Designing a nanobody against SpoVG

How does a nanobody grip a surface where greasy and charged side chains lie side by side? The bacterial putative septation protein SpoVG poses this problem with a site built mostly of strands, bordered by loops and a helix. A binder must cover its nonpolar parts without cutting polar groups off from both water and hydrogen-bond partners. All structures and binding effects here are computed, and none is measured.

Target: MKITEVKVYPSREGGRLKAYATIVFENSFIVRDLKVIEGHKGLFVSMPSRRRKDGSFRDIVHPLNSETRKMIEDMIIQEYERAQSSGDFASLKEDNQ

Starting nanobody: QVQLVESGGGLVQAGGSLRLSCGASGTDDFIFAMGWYRQASGKQRELVASIQFDGEKFYADSVKGRFTISRDNAKNTVYLQMNSLKPEDTAVYYCKATLYRDYEHYDYWGQGTQVTVSS

A model of the two together, with the target as the first chain:
């Protein structure tokens, strides 16, 4: 299962939330609302999640194994670092549905 | 060793205001969200307000327009500004922090602080 597209959008929130990300698998399946976050041990990627009625949270899309997790995180973080150093982040206008 | 330290509770007259605060310490894990719950005598604990790391907020219908949740990112501290207080707001208020590690959410609770609104 290959990631065929990664787009990273800068966050305007400041603080630990650095960017939003979108990934496409096999030119066929899109995941939106991934987030690049500054953690204690460096950058990591938060998966899309939902707040439940009782206030607890659950990821609704997530890797099932560590190999897939690493692949997703590495690709998104590499794109974030590339975009940050070049100033060439993706634009929400270009990603109109 | 996650510790949540709550403060700001007390006795206030109806129509008054209180500001609760809760600081989280004792962890290097990412704090995904912080929030406030309350439990009135004889009732189940209910979610009052929450704020996620990305700034997304939730309020129970019963407190919308009167309560405001906010946070200080640098201090891992969440606040609840409670305005236009009613006797029905009387409860023990609990802070909750949700930590995120290895794609799992872990909830931690404070000891609670009493808020009493007199007529």
């Amino acid at each position: 299962m290959k990631i065929t597209e990664v787009k990273v959008y800068p966050s305007r929130e400041g603080g630990r939330l650095k960017a939003y990300a979108t990934i496409v698998f096999e030119n066929s399946f899109i995941v939106r609302d991934l987030k690049v976050i500054e953690g204690h041990k460096g950058l990591f990627v938060s998966m899309p999640s939902r707040r439940r009625k009782d206030g607890s949270f659950r990821d609704i899309v997530h890797p099932l194994n560590s190999e897939t997790r690493k692949m997703i995180e590495d690709m998104i973080i590499q794109e974030y670092e590339r975009a940050q150093s070049s100033g060439d982040f993706a634009s929400l206008k270009e990603d109109n549905q | 060793q996650v510790q949540l330290v709550e403060s700001g509770g007390g006795l206030v007259q109806a129509g008054g205001s209180l500001r609760l605060s809760c600081g989280a310490s004792g962890t290097d894990d990412f704090i995904f969200a912080m929030g406030w719950y309350r439990q009135a005598s004889g009732k189940q604990r209910e979610l009052v307000a929450s704020i996620q790391f990305d700034g997304e907020k939730f309020y129970a219908d019963s407190v919308k327009g009167r309560f405001t949740i906010s946070r200080d990112n640098a201090k891992n501290t969440v606040y609840l500004q409670m305005n236009s207080l009613k006797p029905e707001d009387t409860a023990v208020y609990y802070c909750k922090a949700t930590l995120y590690r290895d794609y799992e959410h872990y909830d931690y609770w404070g000891q609670g602080t009493q808020v009493t609104v007199s007529s």

Residues are numbered sequentially along each chain, not by an antibody scheme. Every swap is made in the nanobody, on the best design so far, called the parent.

Q: In CDR2, F53 lies against the target's L17, K35 and I37. What does F53W do?

A: The predicted effect is strongly negative, and the variant has no reliable pose. Two aliphatic residues and a lysine stem suit a phenyl ring, and the larger indole may not fit among them.

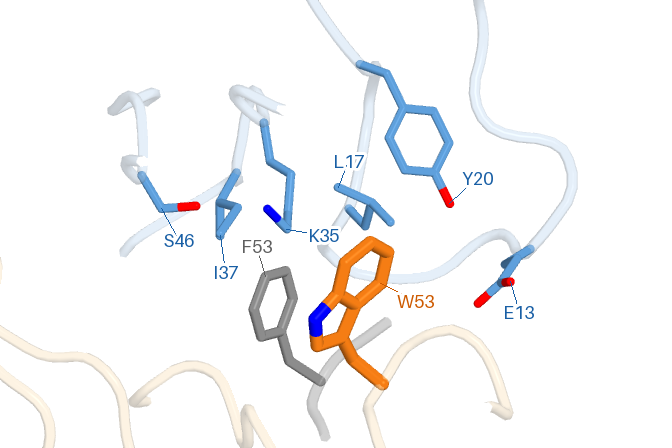
F53W near target L17, K35 and I37, with the old side chain gray, the new one orange and target residues blue. Each close-up shows one of several predicted models, with close polar atoms joined by dashes; the description keeps to bonds found in a majority of the models.

Q: In CDR3, D102 has no steady contact, while Y103 hydrogen-bonds to the target's R69 and E73 and rests on R69. How does D102G/Y103I fare?

A: The predicted effect is large and negative, with no dependable pose. Isoleucine lacks the ring and hydroxyl, and glycine may loosen the loop. Either could be responsible.

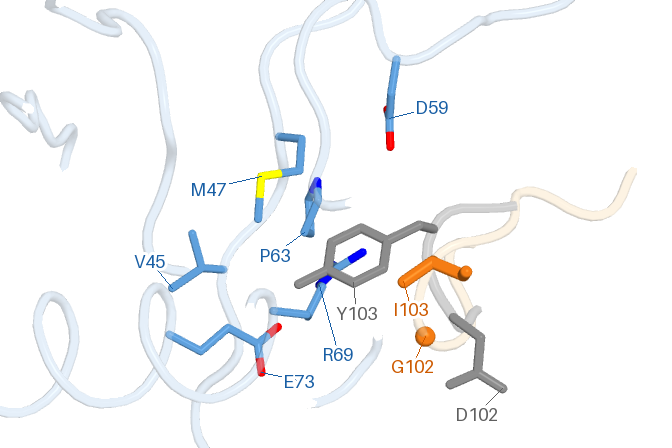
D102G/Y103I near target M47, R69 and E73.

Q: F32 in CDR1 meets the target's F57, and Y103 bonds to target R69 and E73. What follows from F32Y/Y103F?

A: The predicted effect is about neutral, so the parent stays. Y32 still meets F57. F103 loses the hydrogen bonds but lies against target M47 and R69, and the binder's Y100 gains a bond to the M47 backbone. The hydroxyl at 103 seems dispensable here, though gains may mask its loss.

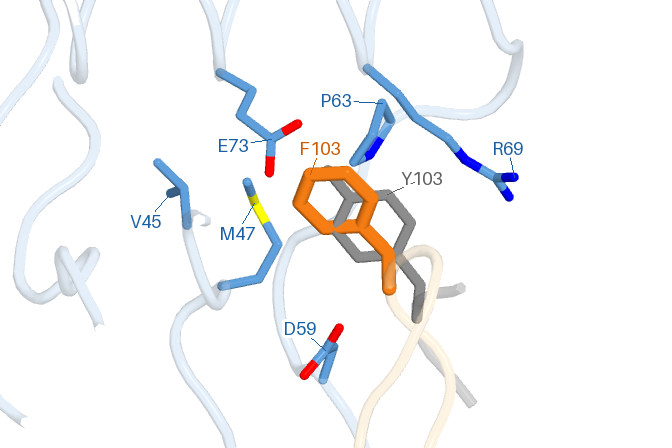
Y103F near target M47, R69 and E73.

Q: F58 in CDR2 rests against the target's R51. What happens with F58Q?

A: The predicted effect is sharply negative, and no trustworthy pose emerges. An aromatic face can lie along an arginine and attract its positive charge, which an amide probably cannot match.

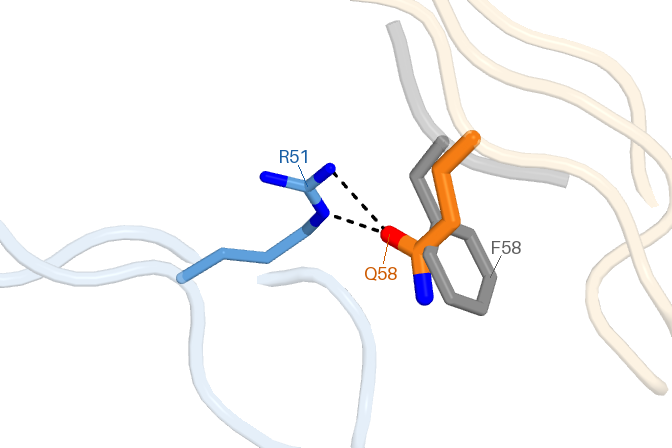
F58Q beside target R51.

Q: Y100 in CDR3 touches the target's F44 and D59 and hydrogen-bonds to D59. What about Y100F?

A: Here the predicted effect is negative. F100 keeps F44 but loses D59, while the binder's H105 loses its bond to the target's F57 backbone and its contact with R58. The hydroxyl may help hold this parent's CDR3 in place.

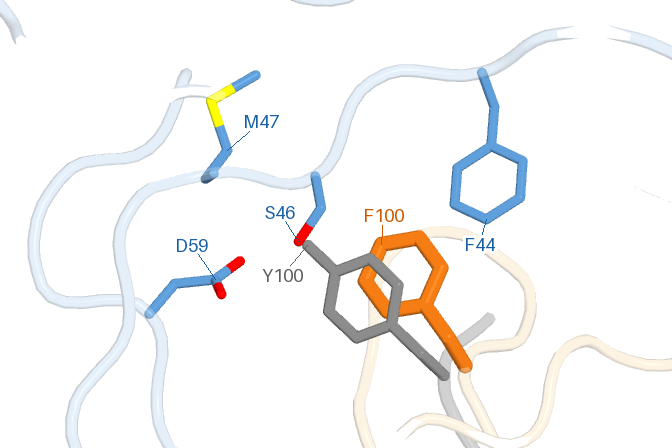
Y100F near target F44, S46 and D59.

Q: F32 sits against the target's F57. What is the result of F32A?

A: A large negative effect is predicted, without a reliable pose. A methyl group probably leaves a gap where two rings met.

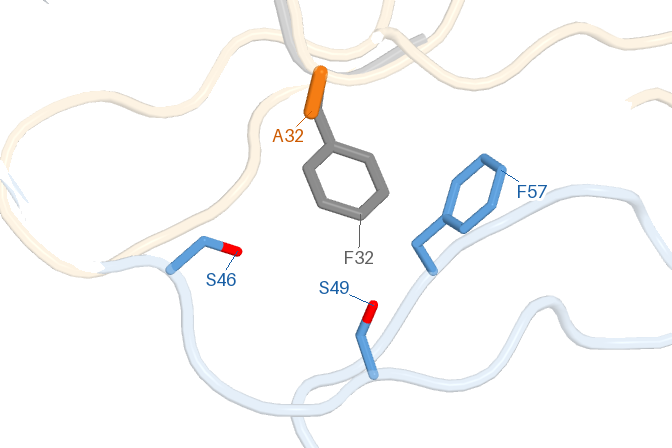
F32A, laid onto the parent's pose, near target S46, S49 and F57.

Q: How does F32Q, at the same contact with target F57, compare with the parent?

A: Again the predicted effect is strongly negative and the pose uncertain. Glutamine reaches further than alanine, yet both fall far short while tyrosine was tolerated, which suggests a need for an aromatic face.

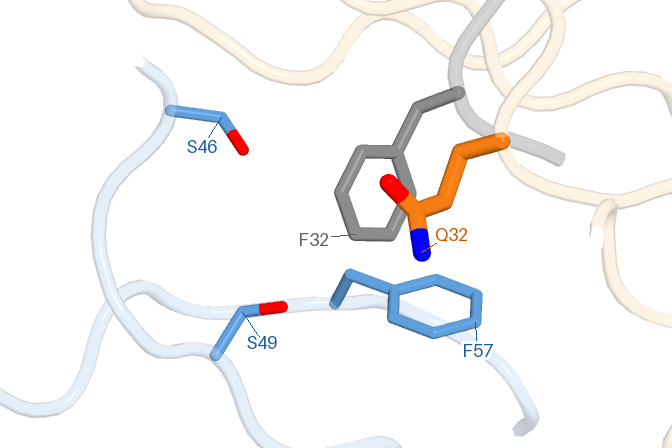
F32Q near target S46, S49 and F57.

Q: F53 covers target L17, K35 and I37, and Y103 bonds to target R69 and E73. What does F53L/Y103E bring?

A: The predicted effect is heavily negative, with no credible pose. Glutamate could pair with R69, but it loses the ring and may be repelled by E73. Leucine also shrinks position 53, so the cause remains open.

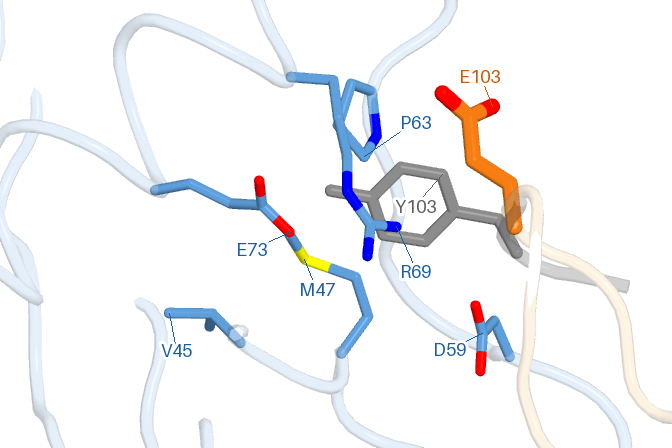
Y103E near target M47, R69 and E73.

Q: D28 in CDR1 touches the target's H40, and D107 in CDR3 grazes target S56. What comes of D28P/D107S?

A: The predicted effect is negative. P28 still touches H40, S107 has no steady partner, and the binder's H105 loses its bond to the target's F57 backbone. Proline's rigidity or the lost negative charges might matter, but the swaps cannot be separated.

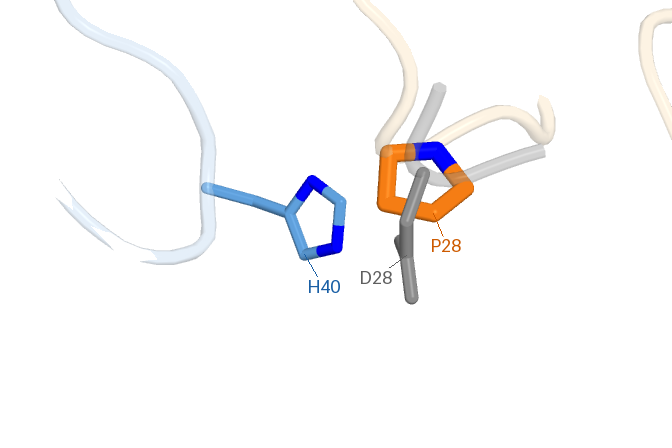
D28P beside target H40.

Q: H105 in CDR3 lies on the target's F57 and R58 and bonds to the F57 backbone. What does H105Y do?

A: The predicted effect is positive, and this variant becomes the parent. Y105 gives up the backbone bond, keeps F57 and R58, and both touches and hydrogen-bonds to target D59. The binder's Y100 loses its own bond to D59, while the D28 backbone gains one to target H40. Tyrosine's longer reach probably lets it cover the strand and serve the carboxylate together.

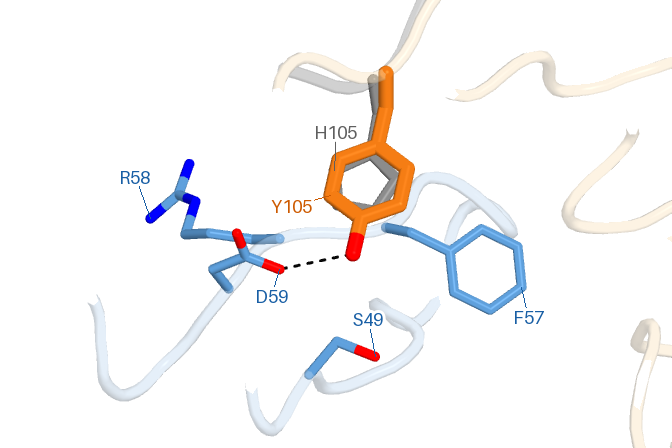
H105Y near target F57, R58 and D59.

Q: Q52 in CDR2 touches the target's F57, and D107 skims target S56. How does Q52A/D107E fare?

A: The predicted effect is roughly neutral, and neither swap is kept. A52 has no steady contact, and E107 only skims S56. The binder's T98 loses touch with F57, and the bond from D28 to target H40 disappears. These contacts appear secondary, unless the swaps offset each other.

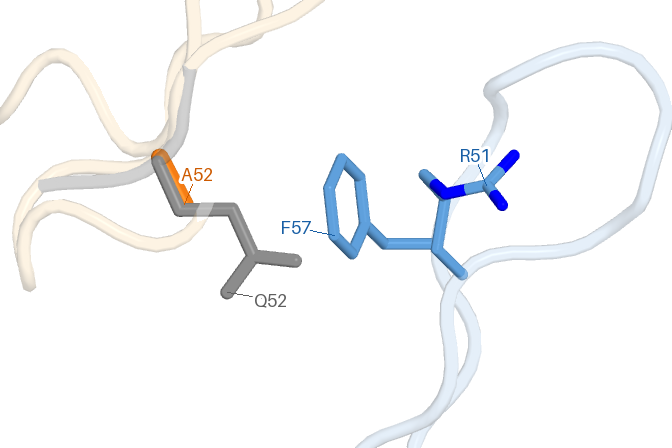
Q52A near target R51 and F57.

Q: D29 in CDR1 brushes the target's H40, while F53 meets target L17, K35 and I37. What follows from D29N/F53L?

A: This pair has a negative predicted effect. N29 still brushes H40, and L53 keeps L17 and I37 but loses K35. Together with the tryptophan result, this hints that phenylalanine has the size this patch suits, although leucine is never tested alone.

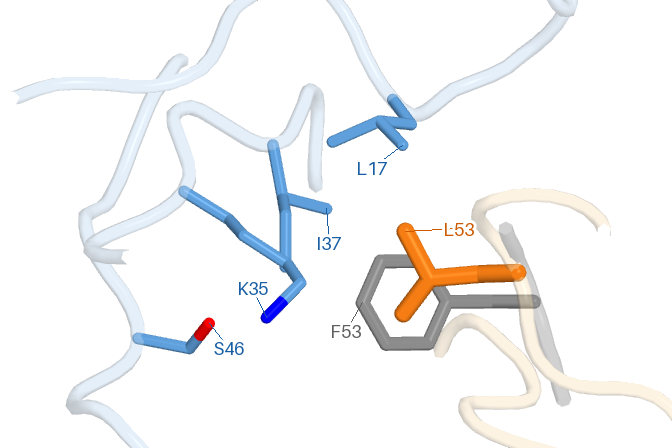
F53L near target L17, K35 and I37.

Q: The binder's D54 in CDR2 lightly touches target E13, L17 and Y20, and D107 grazes target S56. What happens with D54L/D107H?

A: The predicted effect is strongly negative, and no pose can be trusted. Such faint contacts do not explain the result. Aspartate may shape the CDR2 turn, or the loss of negative charge may matter at a site rich in arginine and lysine.

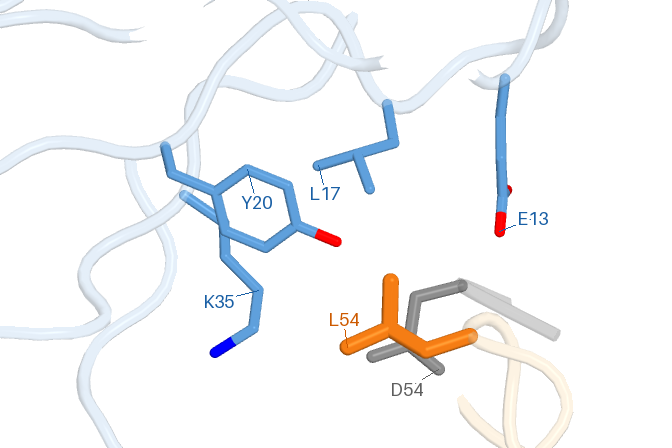
D54L near target E13, L17, Y20 and K35.

Q: F58 lies along the target's R51. What is the effect of F58Y?

A: The prediction is essentially neutral, so the parent stands. Y58 keeps R51, though the bond from the binder's D28 to target H40 is lost. Given the glutamine result, the ring seems to matter and the hydroxyl to add little.

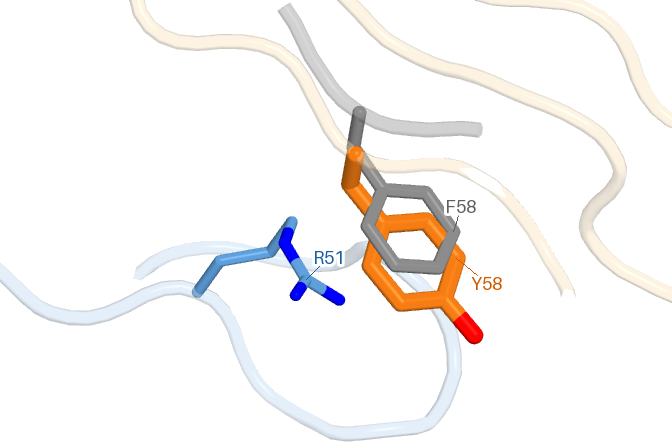
F58Y beside target R51.

Q: F30 in CDR1 contacts the target's R16, I37 and F44, and E56 in CDR2 has no steady partner. What about F30L/E56D?

A: The predicted effect is positive, and both swaps carry forward. L30 keeps the same partners, and D56 still has none. The binder's D28 backbone now bonds to target R16 instead of H40, and its framework L47 reaches target R51. A smaller hydrophobe may let CDR1 settle better, but neither swap can be credited alone.

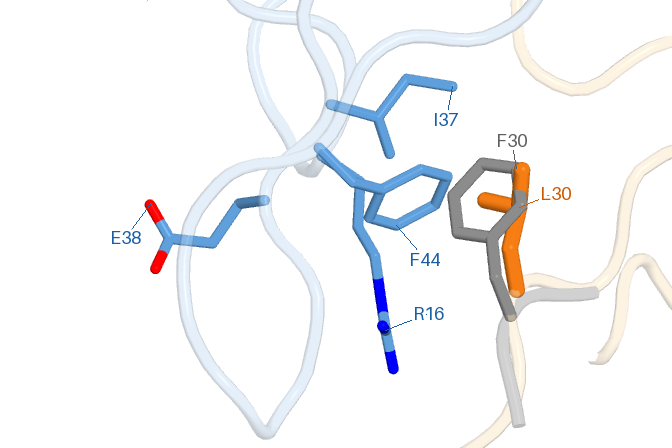
F30L near target R16, I37 and F44.

Q: F32 rests on the target's F57, and D107 brushes target S56. What does F32W/D107E do?

A: The predicted effect is positive, and the pair enters the parent. W32 keeps F57 and extends to target S46 and S49, while E107 still only brushes S56. The binder's Y105 gains a hydrogen bond to S49, and its L47 loses target R51. The broader ring is the likelier cause, since D107E also appeared in a neutral round, but it is not isolated.

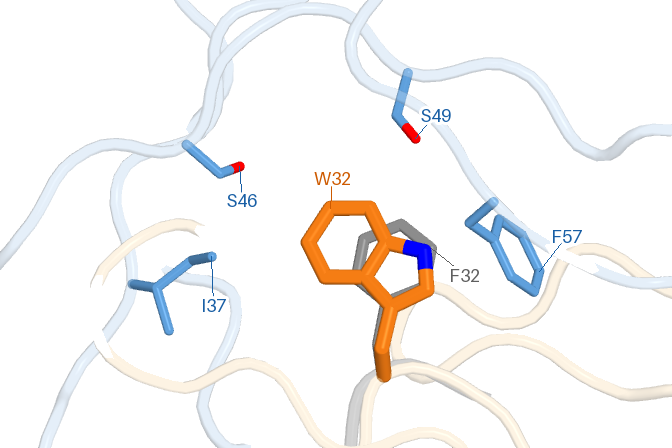
F32W near target S46, S49 and F57.

The best design overall carries F30L/F32W/E56D/H105Y/D107E. Its predicted gain over the start is large, and its interface is modelled with confidence.

Final nanobody: QVQLVESGGGLVQAGGSLRLSCGASGTDDLIWAMGWYRQASGKQRELVASIQFDGDKFYADSVKGRFTISRDNAKNTVYLQMNSLKPEDTAVYYCKATLYRDYEYYEYWGQGTQVTVSS

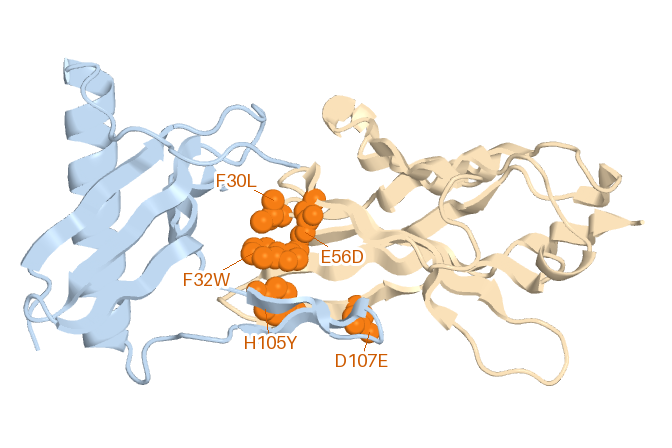
The final complex, with the target pale blue, the binder pale orange and side chains that differ from the start as orange spheres.

The predictions favor a binder that surrounds the target's F57. Binder position 32 needs an aromatic ring, with tryptophan in the best design, and tyrosine at 105 spans target F57, R58 and D59 while bonding to D59 and S49. The binder's A33 and Q52 also touch F57. Its Y37 and K96 bond to the backbone of target D54 and G55, respectively, but are never varied.

Around this center, the predictions favor phenylalanine at 53 for target L17, K35 and I37, and phenylalanine or tyrosine at 58 for target R51. They favor tyrosine at 100 beside target F44 and a ring at 103 against target R69, while leucine serves at 30 near target R16 and I37.

They disfavor small or polar replacements at 32, glutamine at 58, tryptophan at 53 and, as tested before H105Y, removing the hydroxyl at 100. Paired swaps also caution, less firmly, against leucine at 53, nonaromatic residues at 103 and stripping the binder's peripheral acidic side chains.